# Mutational analysis of an antibody Fv designed against an acylphosphatase

The target is an acylphosphatase from Marinoscillum, a member of a family of small enzymes that hydrolyze acyl phosphates. The site covers parts of two helices, an adjoining loop and neighboring strands. The binder is an antibody Fv, made of the variable domains of a heavy chain (HC) and a light chain (LC). All structures and binding effects described here are computed, and none has been measured.

Target sequence: MALEIRCFGKVQGVFFRASTKNLADDLKLKGWVQNEVEGSVLIHAEGDYKKLAELLEWSKEGPQFAVVNRVESWEAPDEDYPTFEIRQR

Starting design: VH: EVQLVESGGGLVKPGGSLRLSCAASGFTFSKYAMHWVRQTPEKRLEWVATIGARRGRKYFPDSVKGRFTISRDNAKNSLYLQMNSLRAEDTAVYYCARNNFAYVDTPSVIMDVWGQGTTVTVSS VL: DIVMTQTPLSLSVTPGQPASISCKSSQRIVFDNLFNYLNWYLQKPGQSPQLLIYYASRRDSGVPDRFSGSGSGTDFTLKISRVEAEDVGVYYCMQSFQVPLTFGGGTKVEIK

Backbone model:
């Protein structure tokens, strides 16, 4: 299963992408996280349903200095990524 | 095996205090948010408290806010509930429960492991 | 507070027959039309509650497939396709959408 998560708020420049990768690696999820031009963070994660739900719940608060105002999520096609990586835009 | 064991229940008079403990084993305790839930004599389940894993945020319903305090000692794999100003309606079996999700500080989650419970009776 | 209303209060079921339990929330407990923050627990006689179903429809590890959950938004159902003797106990729904976390009043399932 794959899930995409978009986080809005003060989410860039607060180590959001790095924290997401650390958590995804611990959860054995694959995919990527990137900053979006309009200021959001977009996550694509693939793996076990329960671990995807765990990542989603974490993303509602994010790392220590993030201020997450809103989170959107949707099911996405599984693309079989071999690792979880930070992507540059 | 994941296991939670509560202790410290007993008989106490109204206005009194009691401290409950929950000993955890079989998982990395410090990673998980923890809950207290009570079951009244009428068999109703009531959420009582949550403590987060990362920031240690604490949540309570209005019925116990200001009277109960939740805490944890990660070095001892232990969860605590300090209950003060006890009332007859606090009479219940008290369970500790583990949040299914590691790294989450909010109570909006799944309670996947429960202890066996410890009985608190508040009576004159 | 979100009120969780369970019906019926009790069921008496012939072994091997289906059972159905309703849980209704006083407001929507679904996130993005994807995640219903509704859990089901079973408390067997003399035991503590145990998780059966999370996110309205997902079985916890080790839960038999005769248990199924369904519903969305405010209306949720737990079904047992063929009731067995070990299914006896009290079933509770719980919302984890917002604080305070609240449980339904319980549904007692018995074998007749």
């Amino acid at each position: 299963m794959a899930l995409e998560i978009r986080c809005f708020g003060k989410v860039q420049g607060v180590f959001f992408r790095a924290s997401t990768k650390n958590l995804a690696d611990d959860l054995k999820l694959k995919g990527w996280v990137q900053n979006e031009v309009e200021g959001s963070v977009l996550i694509h994660a693939e793996g076990d349903y329960k671990k995807l739900a765990e990542l989603l719940e974490w993303s509602k608060e994010g790392p220590q200095f993030a201020v997450v105002n809103r989170v959107e999520s949707w099911e996405a096609p599984d693309e079989d990524y071999p690792t979880f990586e930070i992507r540059q835009r | 095996e994941v296991q939670l064991v509560e202790s410290g229940g007993g008989l106490v008079k109204p206005g009194g205090s009691l401290r409950l403990s929950c000993a955890a084993s079989g998982f990395t305790f410090s990673k998980y948010a923890m809950h207290w839930v009570r079951q009244t004599p009428e068999k109703r389940l009531e959420w009582v408290a949550t403590i987060g894993a990362r920031r240690g945020r604490k949540y309570f319903p209005d019925s116990v806010k200001g009277r109960f305090t939740i805490s944890r000692d990660n070095a001892k794999n232990s969860l605590y509930l300090q209950m003060n100003s006890l009332r007859a309606e606090d009479t219940a079996v008290y369970y500790c429960a583990r949040n299914n999700f590691a790294y989450v500080d909010t109570p909006s989650v799944i309670m996947d492991v429960w202890g066996q419970g410890t009985t608190v009776t508040v009576s004159s | 507070d979100i009120v969780m209303t369970q019906t019926p209060l009790s069921l008496s079921v012939t072994p091997g027959q289906p059972a159905s339990i309703s849980c209704k929330s006083s407001q929507r407990i679904v996130f993005d039309n994807l995640f219903n923050y509704l859990n089901w627990y079973l408390q067997k006689p003399g035991q503590s509650p145990q998780l059966l179903i999370y996110y309205a429809s997902r079985r916890d590890s080790g839960v038999p497939d005769r248990f199924s959950g369904s519903g969305s938004g405010t209306d949720f159902t737990l079904k047992i396709s063929r009731v067995e003797a070990e299914d006896v106990g009290v079933y509770y729904c719980m919302q984890s959408f917002q604080v305070p976390l609240t449980f339904g009043g319980g549904t007692k399932v018995e074998i007749k």

Numbering runs sequentially along each chain, without an antibody numbering scheme. Binder residues carry the prefix HC or LC, and unprefixed residues belong to the target.

In the starting model, arginines in CDR-H2 reach Glu61 and the backbone of the loop after it. CDR-H3 lies across the helices, near Leu23, Asp26, Glu54 and Glu57. CDR-L1 covers a largely nonpolar patch around Leu3, Tyr49 and Leu56, and CDR-L2 sits against Tyr49 and Lys50. Each mutant is built from and compared with the current lead, the best design so far, which at first is the starting design.

## 1. HC A102R/LC F31D

The mutant HC A102R/LC F31D is predicted to bind far more weakly than the starting design. In the lead, HC Ala102 hydrogen-bonds to Glu54 through its backbone, and LC Phe31 rests against Leu56, Lys60 and Val71. The mutant cannot be placed reliably on the target. Putting a carboxylate against nonpolar side chains is plausibly costly, but the bulky arginine could also be responsible.

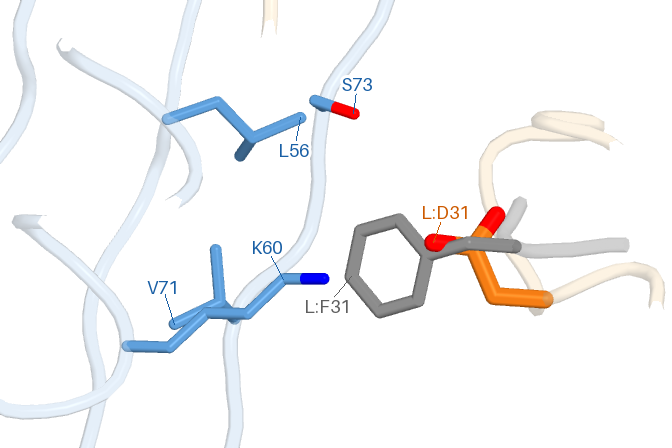
LC F31D is overlaid on the earlier design's pose near Leu56, Lys60 and Val71, with the old side chain gray, the new one orange and target residues blue. Each close-up shows one of several predicted models, with close polar atoms joined by dashes; only those that persist from model to model count as bonds in the text.

## 2. HC F101H/LC F31M/LC R58V

The combination HC F101H/LC F31M/LC R58V greatly underperforms in silico. Beforehand, HC Phe101 lies along Ala53, Glu54 and Glu57, LC Phe31 covers the Leu56 patch, and LC Arg58 leans on Tyr49. With three simultaneous changes and no dependable model of the complex, the loss cannot be assigned to any one mutation.

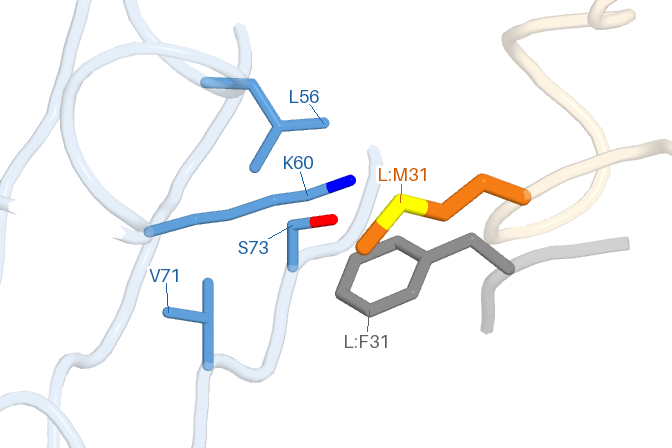
LC F31M is shown with Leu56, Lys60, Val71 and Ser73.

## 3. HC F101L/HC V104T/LC R58Q

HC F101L/HC V104T/LC R58Q is predicted to bind more tightly and becomes the current lead. HC Leu101 still meets Ala53 and Glu54 but contacts Lys50 in place of Glu57. HC Thr104 only grazes Glu57, where the valine packs against it, and LC Gln58 keeps the contact with Tyr49.

Elsewhere, HC Thr106 gains a hydrogen bond to Glu57, and HC Asp105 no longer sits close to the like-charged Glu61. Packing is lost between HC Tyr103 and Asp26 and between LC Tyr54 and Tyr49. CDR-H3 may now suit the acidic helix better, although the individual mutations are not separated.

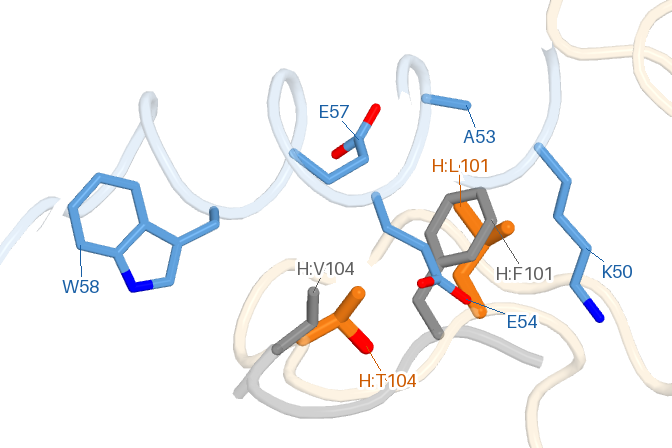
HC F101L and HC V104T are shown with Lys50, Ala53, Glu54, Glu57 and Trp58.

## 4. HC R57S/LC Y54H

The pair HC R57S/LC Y54H is predicted to be strongly deleterious. In the lead, HC Arg57 packs against Glu61 and forms a salt bridge with it, while the framework residue LC Tyr54 only brushes Tyr49 and Lys50. No credible bound structure emerges for the mutant. Serine cannot keep the salt bridge, but the framework change may contribute as well.

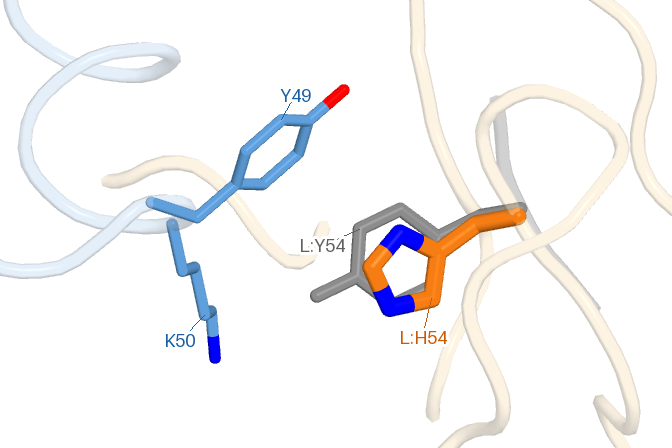
LC Y54H is overlaid on the earlier design's pose beside Tyr49 and Lys50.

## 5. HC Y103W/LC F35G

With HC Y103W/LC F35G, the Fv is expected to be a much weaker binder. HC Tyr103 normally lies against Leu23 and Leu27 and hydrogen-bonds to Asp26, while LC Phe35 fits among Leu3, Tyr49 and Leu56. The mutant's contacts are uncertain. Tryptophan lacks the hydroxyl and glycine removes a whole nonpolar side chain, so either could explain the result.

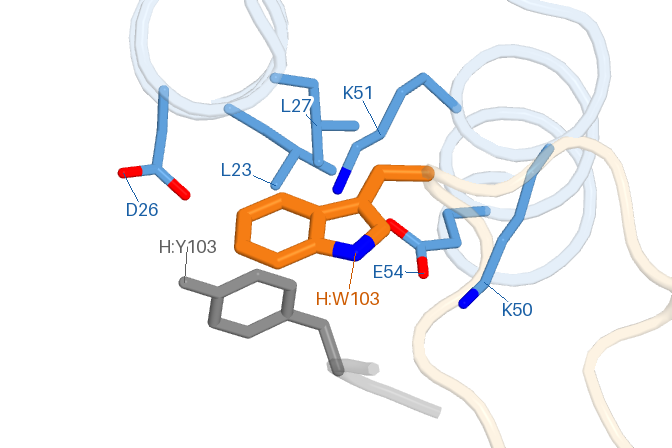
HC Y103W is overlaid on the earlier design's pose near Leu23, Asp26, Leu27 and Glu54.

## 6. HC Y103R/LC Q58F

HC Y103R/LC Q58F is predicted to be very harmful. It replaces the ring beside Leu23 and Leu27 with a flexible, charged chain, and the glutamine against Tyr49 with a bulkier aromatic. Arginine could in principle pair with Asp26, but the modelling finds no convincing binding mode. A nearby opposite charge appears insufficient to make this combination work.

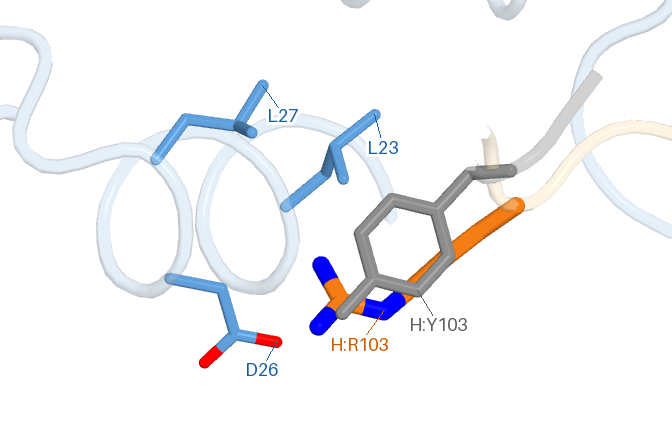
HC Y103R is shown with Leu23, Asp26 and Leu27.

## 7. HC A102N/LC L34Y

The mutant HC A102N/LC L34Y underperforms the current lead in silico by a wide margin. In the lead, the backbone of HC Ala102 bonds to Glu54, and LC Leu34 lies along Ser73, Trp74 and Glu75. Both replacements are larger and more polar. Crowding is one possible cause, but the predicted complex is too uncertain to show it.

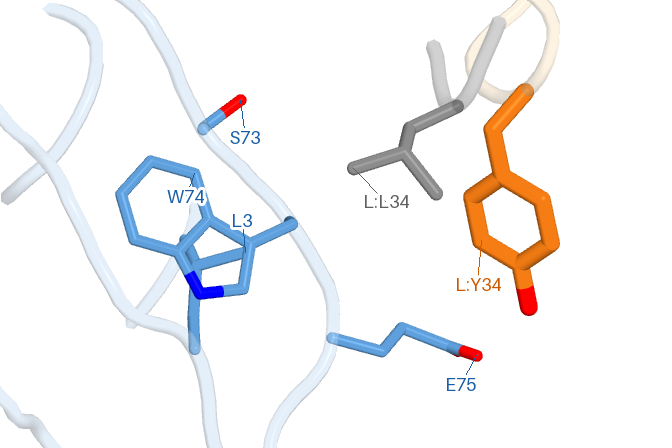
LC L34Y is overlaid on the earlier design's pose with Leu3, Ser73, Trp74 and Glu75.

## 8. HC N100K/HC L101T

HC N100K/HC L101T is predicted to bind much more weakly. The lead's HC Asn100 makes a backbone hydrogen bond to Lys50, and HC Leu101 covers Lys50, Ala53 and Glu54. The mutant has no well-defined position on the target. Lysine may be repelled by Lys50, and the short, branched threonine may cover the helix less well than leucine.

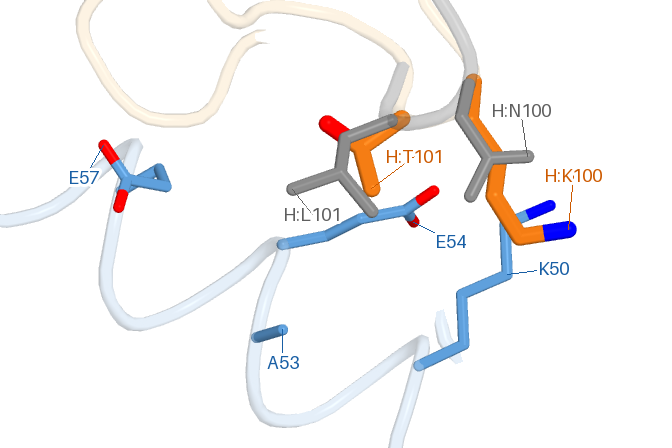
HC N100K and HC L101T are overlaid on the earlier design's pose with Lys50, Ala53, Glu54 and Glu57.

## 9. HC R54Y/HC Y103S/LC Y37D

Together, HC R54Y/HC Y103S/LC Y37D are predicted to be severely deleterious. In the lead, HC Arg54 rests on Trp58 and bonds to the Gly62 backbone, HC Tyr103 spans Leu23, Asp26 and Leu27, and LC Tyr37 hydrogen-bonds to Glu57 and Lys60. The mutations disturb separate parts of the interface, and the aspartate may add repulsion near Glu57. Without a trustworthy structure, their shares remain unknown.

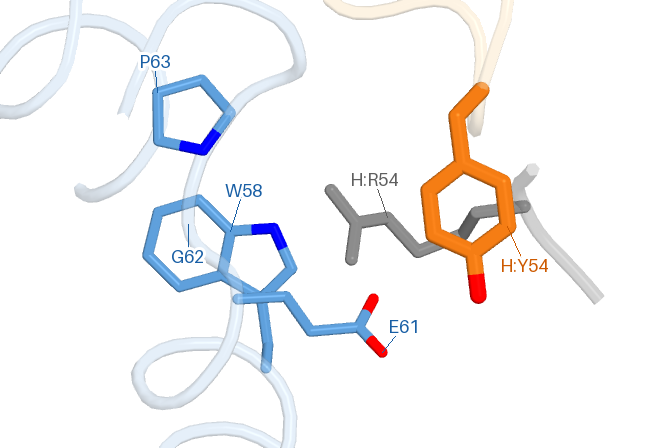
HC R54Y is shown with Trp58, Glu61, Gly62 and Pro63.

## 10. HC S108N/LC V30I

HC S108N/LC V30I is expected to be a stronger binder, and both mutations are carried forward. HC Ser108 hardly reaches Glu57, whereas the longer HC Asn108 packs against it and forms a hydrogen bond. LC Tyr37 gives up its own packing on that glutamate. Neither LC Val30 nor LC Ile30 makes steady contact with the target. An amide donor suits a carboxylate, so the asparagine is the likelier cause, though an indirect effect of the isoleucine is not excluded.

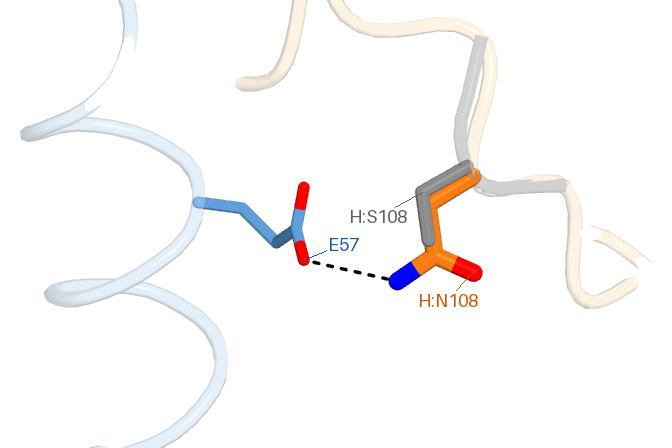
HC S108N is shown with Glu57.

## 11. HC N99G/LC Q58R

The pair HC N99G/LC Q58R is predicted to be highly harmful. HC Asn99 has no lasting contact with the target, and LC Gln58 touches Tyr49, as arginine does in the starting design. These contacts do not explain the loss, and the mutant yields no reliable complex. Glycine might loosen CDR-H3, but it is not tested alone.

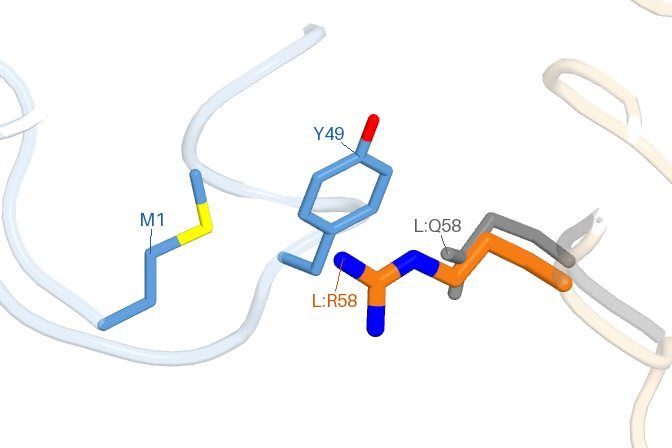
LC Q58R is shown with Met1 and Tyr49.

## 12. LC D32N

The single mutation LC D32N is predicted to be neutral, and the lead keeps its aspartate. LC Asp32 hydrogen-bonds to the backbone and side chain of Ser73. LC Asn32 retains the side-chain bond, bonds to the backbone of Val71 instead and packs against Glu72. The similarly sized residues seem to offer interactions of comparable value.

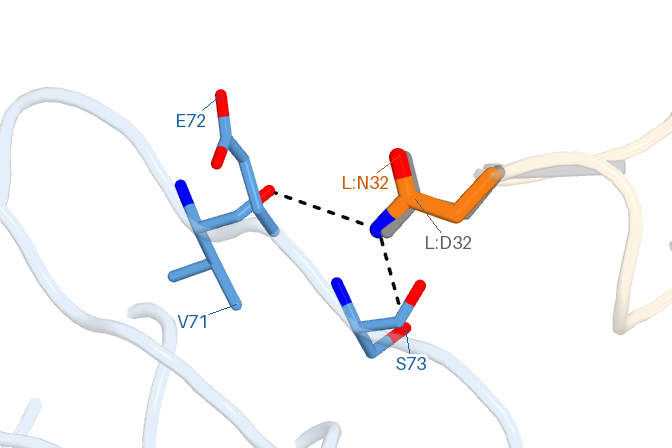
LC D32N is shown with Val71, Glu72 and Ser73.

## 13. HC Y103V

HC Y103V is predicted to bind far more weakly. Valine still touches Leu23 but loses the tyrosine's contact with Leu27 and its hydrogen bond to Asp26. The effects spread: HC Leu101 shifts from Lys50 to Glu57, HC Asn100 loses its backbone bond to Lys50, and HC Arg57 stops packing against Glu61.

Because this mutation stands alone, it isolates the position. Tyrosine probably suits it by offering a ring to the leucines and a hydroxyl to the aspartate, a reading consistent with the mutants carrying tryptophan, arginine or serine here.

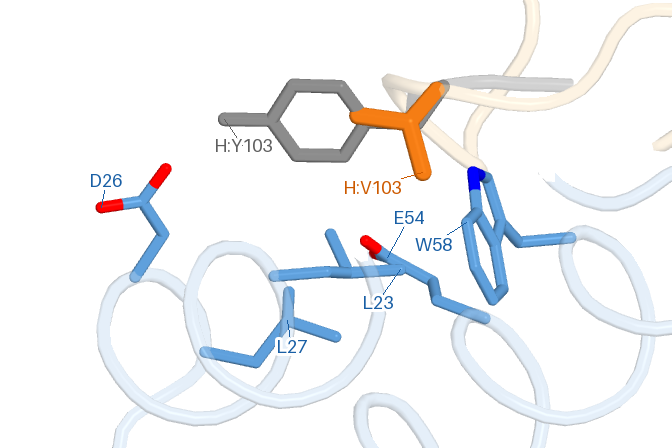
HC Y103V is shown with Leu23, Asp26, Leu27, Glu54 and Trp58.

## 14. HC T106R/LC D32N

HC T106R/LC D32N heavily underperforms in silico. HC Thr106 hydrogen-bonds to Glu57 and packs against Lys60. HC Arg106 touches both and forms a salt bridge with Glu57, but it also brings positive charge close to Lys60. LC Asn32 bonds to the Val71 backbone without holding Ser73, and HC Arg57 loses its packing on Glu61.

Since LC D32N alone is predicted to be harmless, the arginine is the likely cause, by itself or in combination. Its bulk and repulsion may outweigh the new salt bridge.

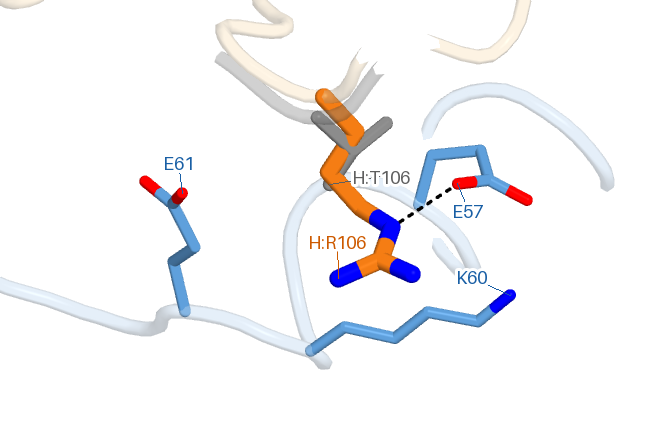
HC T106R is shown with Glu57, Lys60 and Glu61.

## 15. LC Y54M

The mutant LC Y54M is expected to be a weaker binder. Methionine packs against Lys50, which the tyrosine only skims. LC Arg59 gains a backbone hydrogen bond to Lys50, and LC Phe35 reaches Ala53. However, HC Asn100 loses its bond to Lys50, and HC Leu101 no longer packs on Lys50 or Ala53. The light chain apparently gains contact at the expense of more useful CDR-H3 interactions.

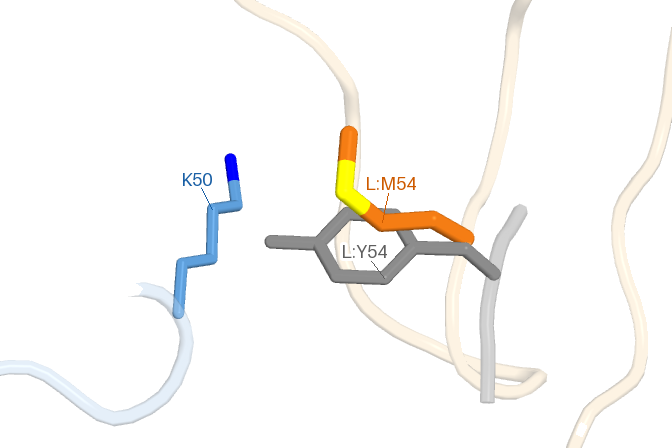
LC Y54M is shown with Lys50.

## 16. LC F31M

On its own, LC F31M is predicted to be beneficial, and it joins the lead. Methionine packs against Leu56 and Lys60 just as phenylalanine does, so the contacts do not explain the gain. A flexible nonpolar chain may simply fit this surface better than a rigid ring. The same mutation occurs in mutant 2, whose loss therefore probably reflects the accompanying mutations or the different background.

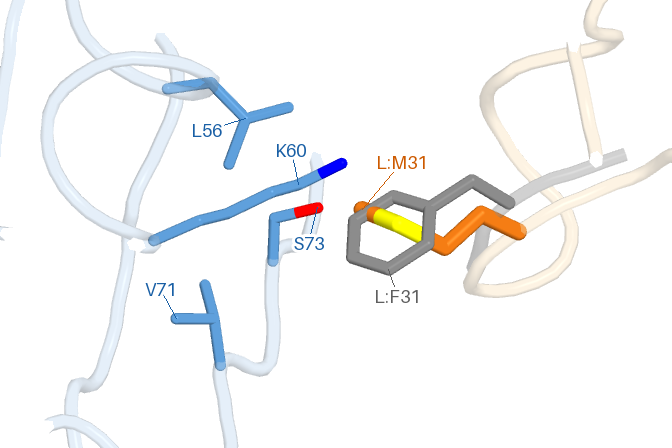
LC F31M is shown beside Leu56, Lys60, Val71 and Ser73.

## The best design and what the target favors

Mutant 16 is the best design of the series. It differs from the start by HC F101L/HC V104T/HC S108N and LC V30I/LC F31M/LC R58Q. It is predicted to bind far more tightly than the starting design, and its interface is modelled with confidence.

Final design: VH: EVQLVESGGGLVKPGGSLRLSCAASGFTFSKYAMHWVRQTPEKRLEWVATIGARRGRKYFPDSVKGRFTISRDNAKNSLYLQMNSLRAEDTAVYYCARNNLAYTDTPNVIMDVWGQGTTVTVSS VL: DIVMTQTPLSLSVTPGQPASISCKSSQRIIMDNLFNYLNWYLQKPGQSPQLLIYYASQRDSGVPDRFSGSGSGTDFTLKISRVEAEDVGVYYCMQSFQVPLTFGGGTKVEIK

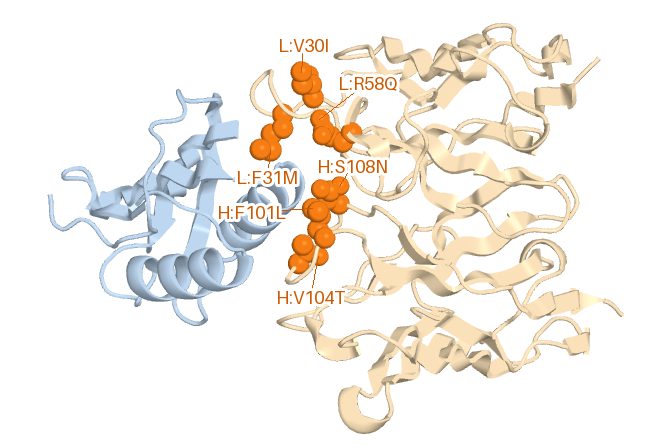
The whole final complex is shown with the target pale blue, the binder pale orange and the side chains that differ from the start as orange spheres.

Along the helices, the predictions favor an aromatic ring with a hydroxyl at HC Tyr103, facing Leu23 and Asp26. The preferred designs pair it with an aliphatic HC Leu101 and a small HC Ala102. They surround Glu57 with neutral polar side chains: HC Thr104, HC Thr106, HC Asn108 and LC Tyr37. Positive charge appears better placed in CDR-H2, where HC Arg54, HC Arg55 and HC Arg57 engage Glu61 and the following loop.

On the light-chain side, the predictions favor nonpolar cover for the Leu56 patch, supplied by LC Met31 and LC Phe35. LC Leu34 lies along the adjacent strand, and LC Tyr55 and LC Gln58 rest against Tyr49. Either aspartate or asparagine serves at LC position 32.

The clearest changes to avoid are shrinking HC Tyr103 and exchanging the framework LC Tyr54 for methionine. Mutants with several changes also argue, less directly, against charge on the Leu56 patch, new positive charge beside Lys50 or Lys60, loss of the CDR-H2 arginines, and glycine in place of HC Asn99 or LC Phe35.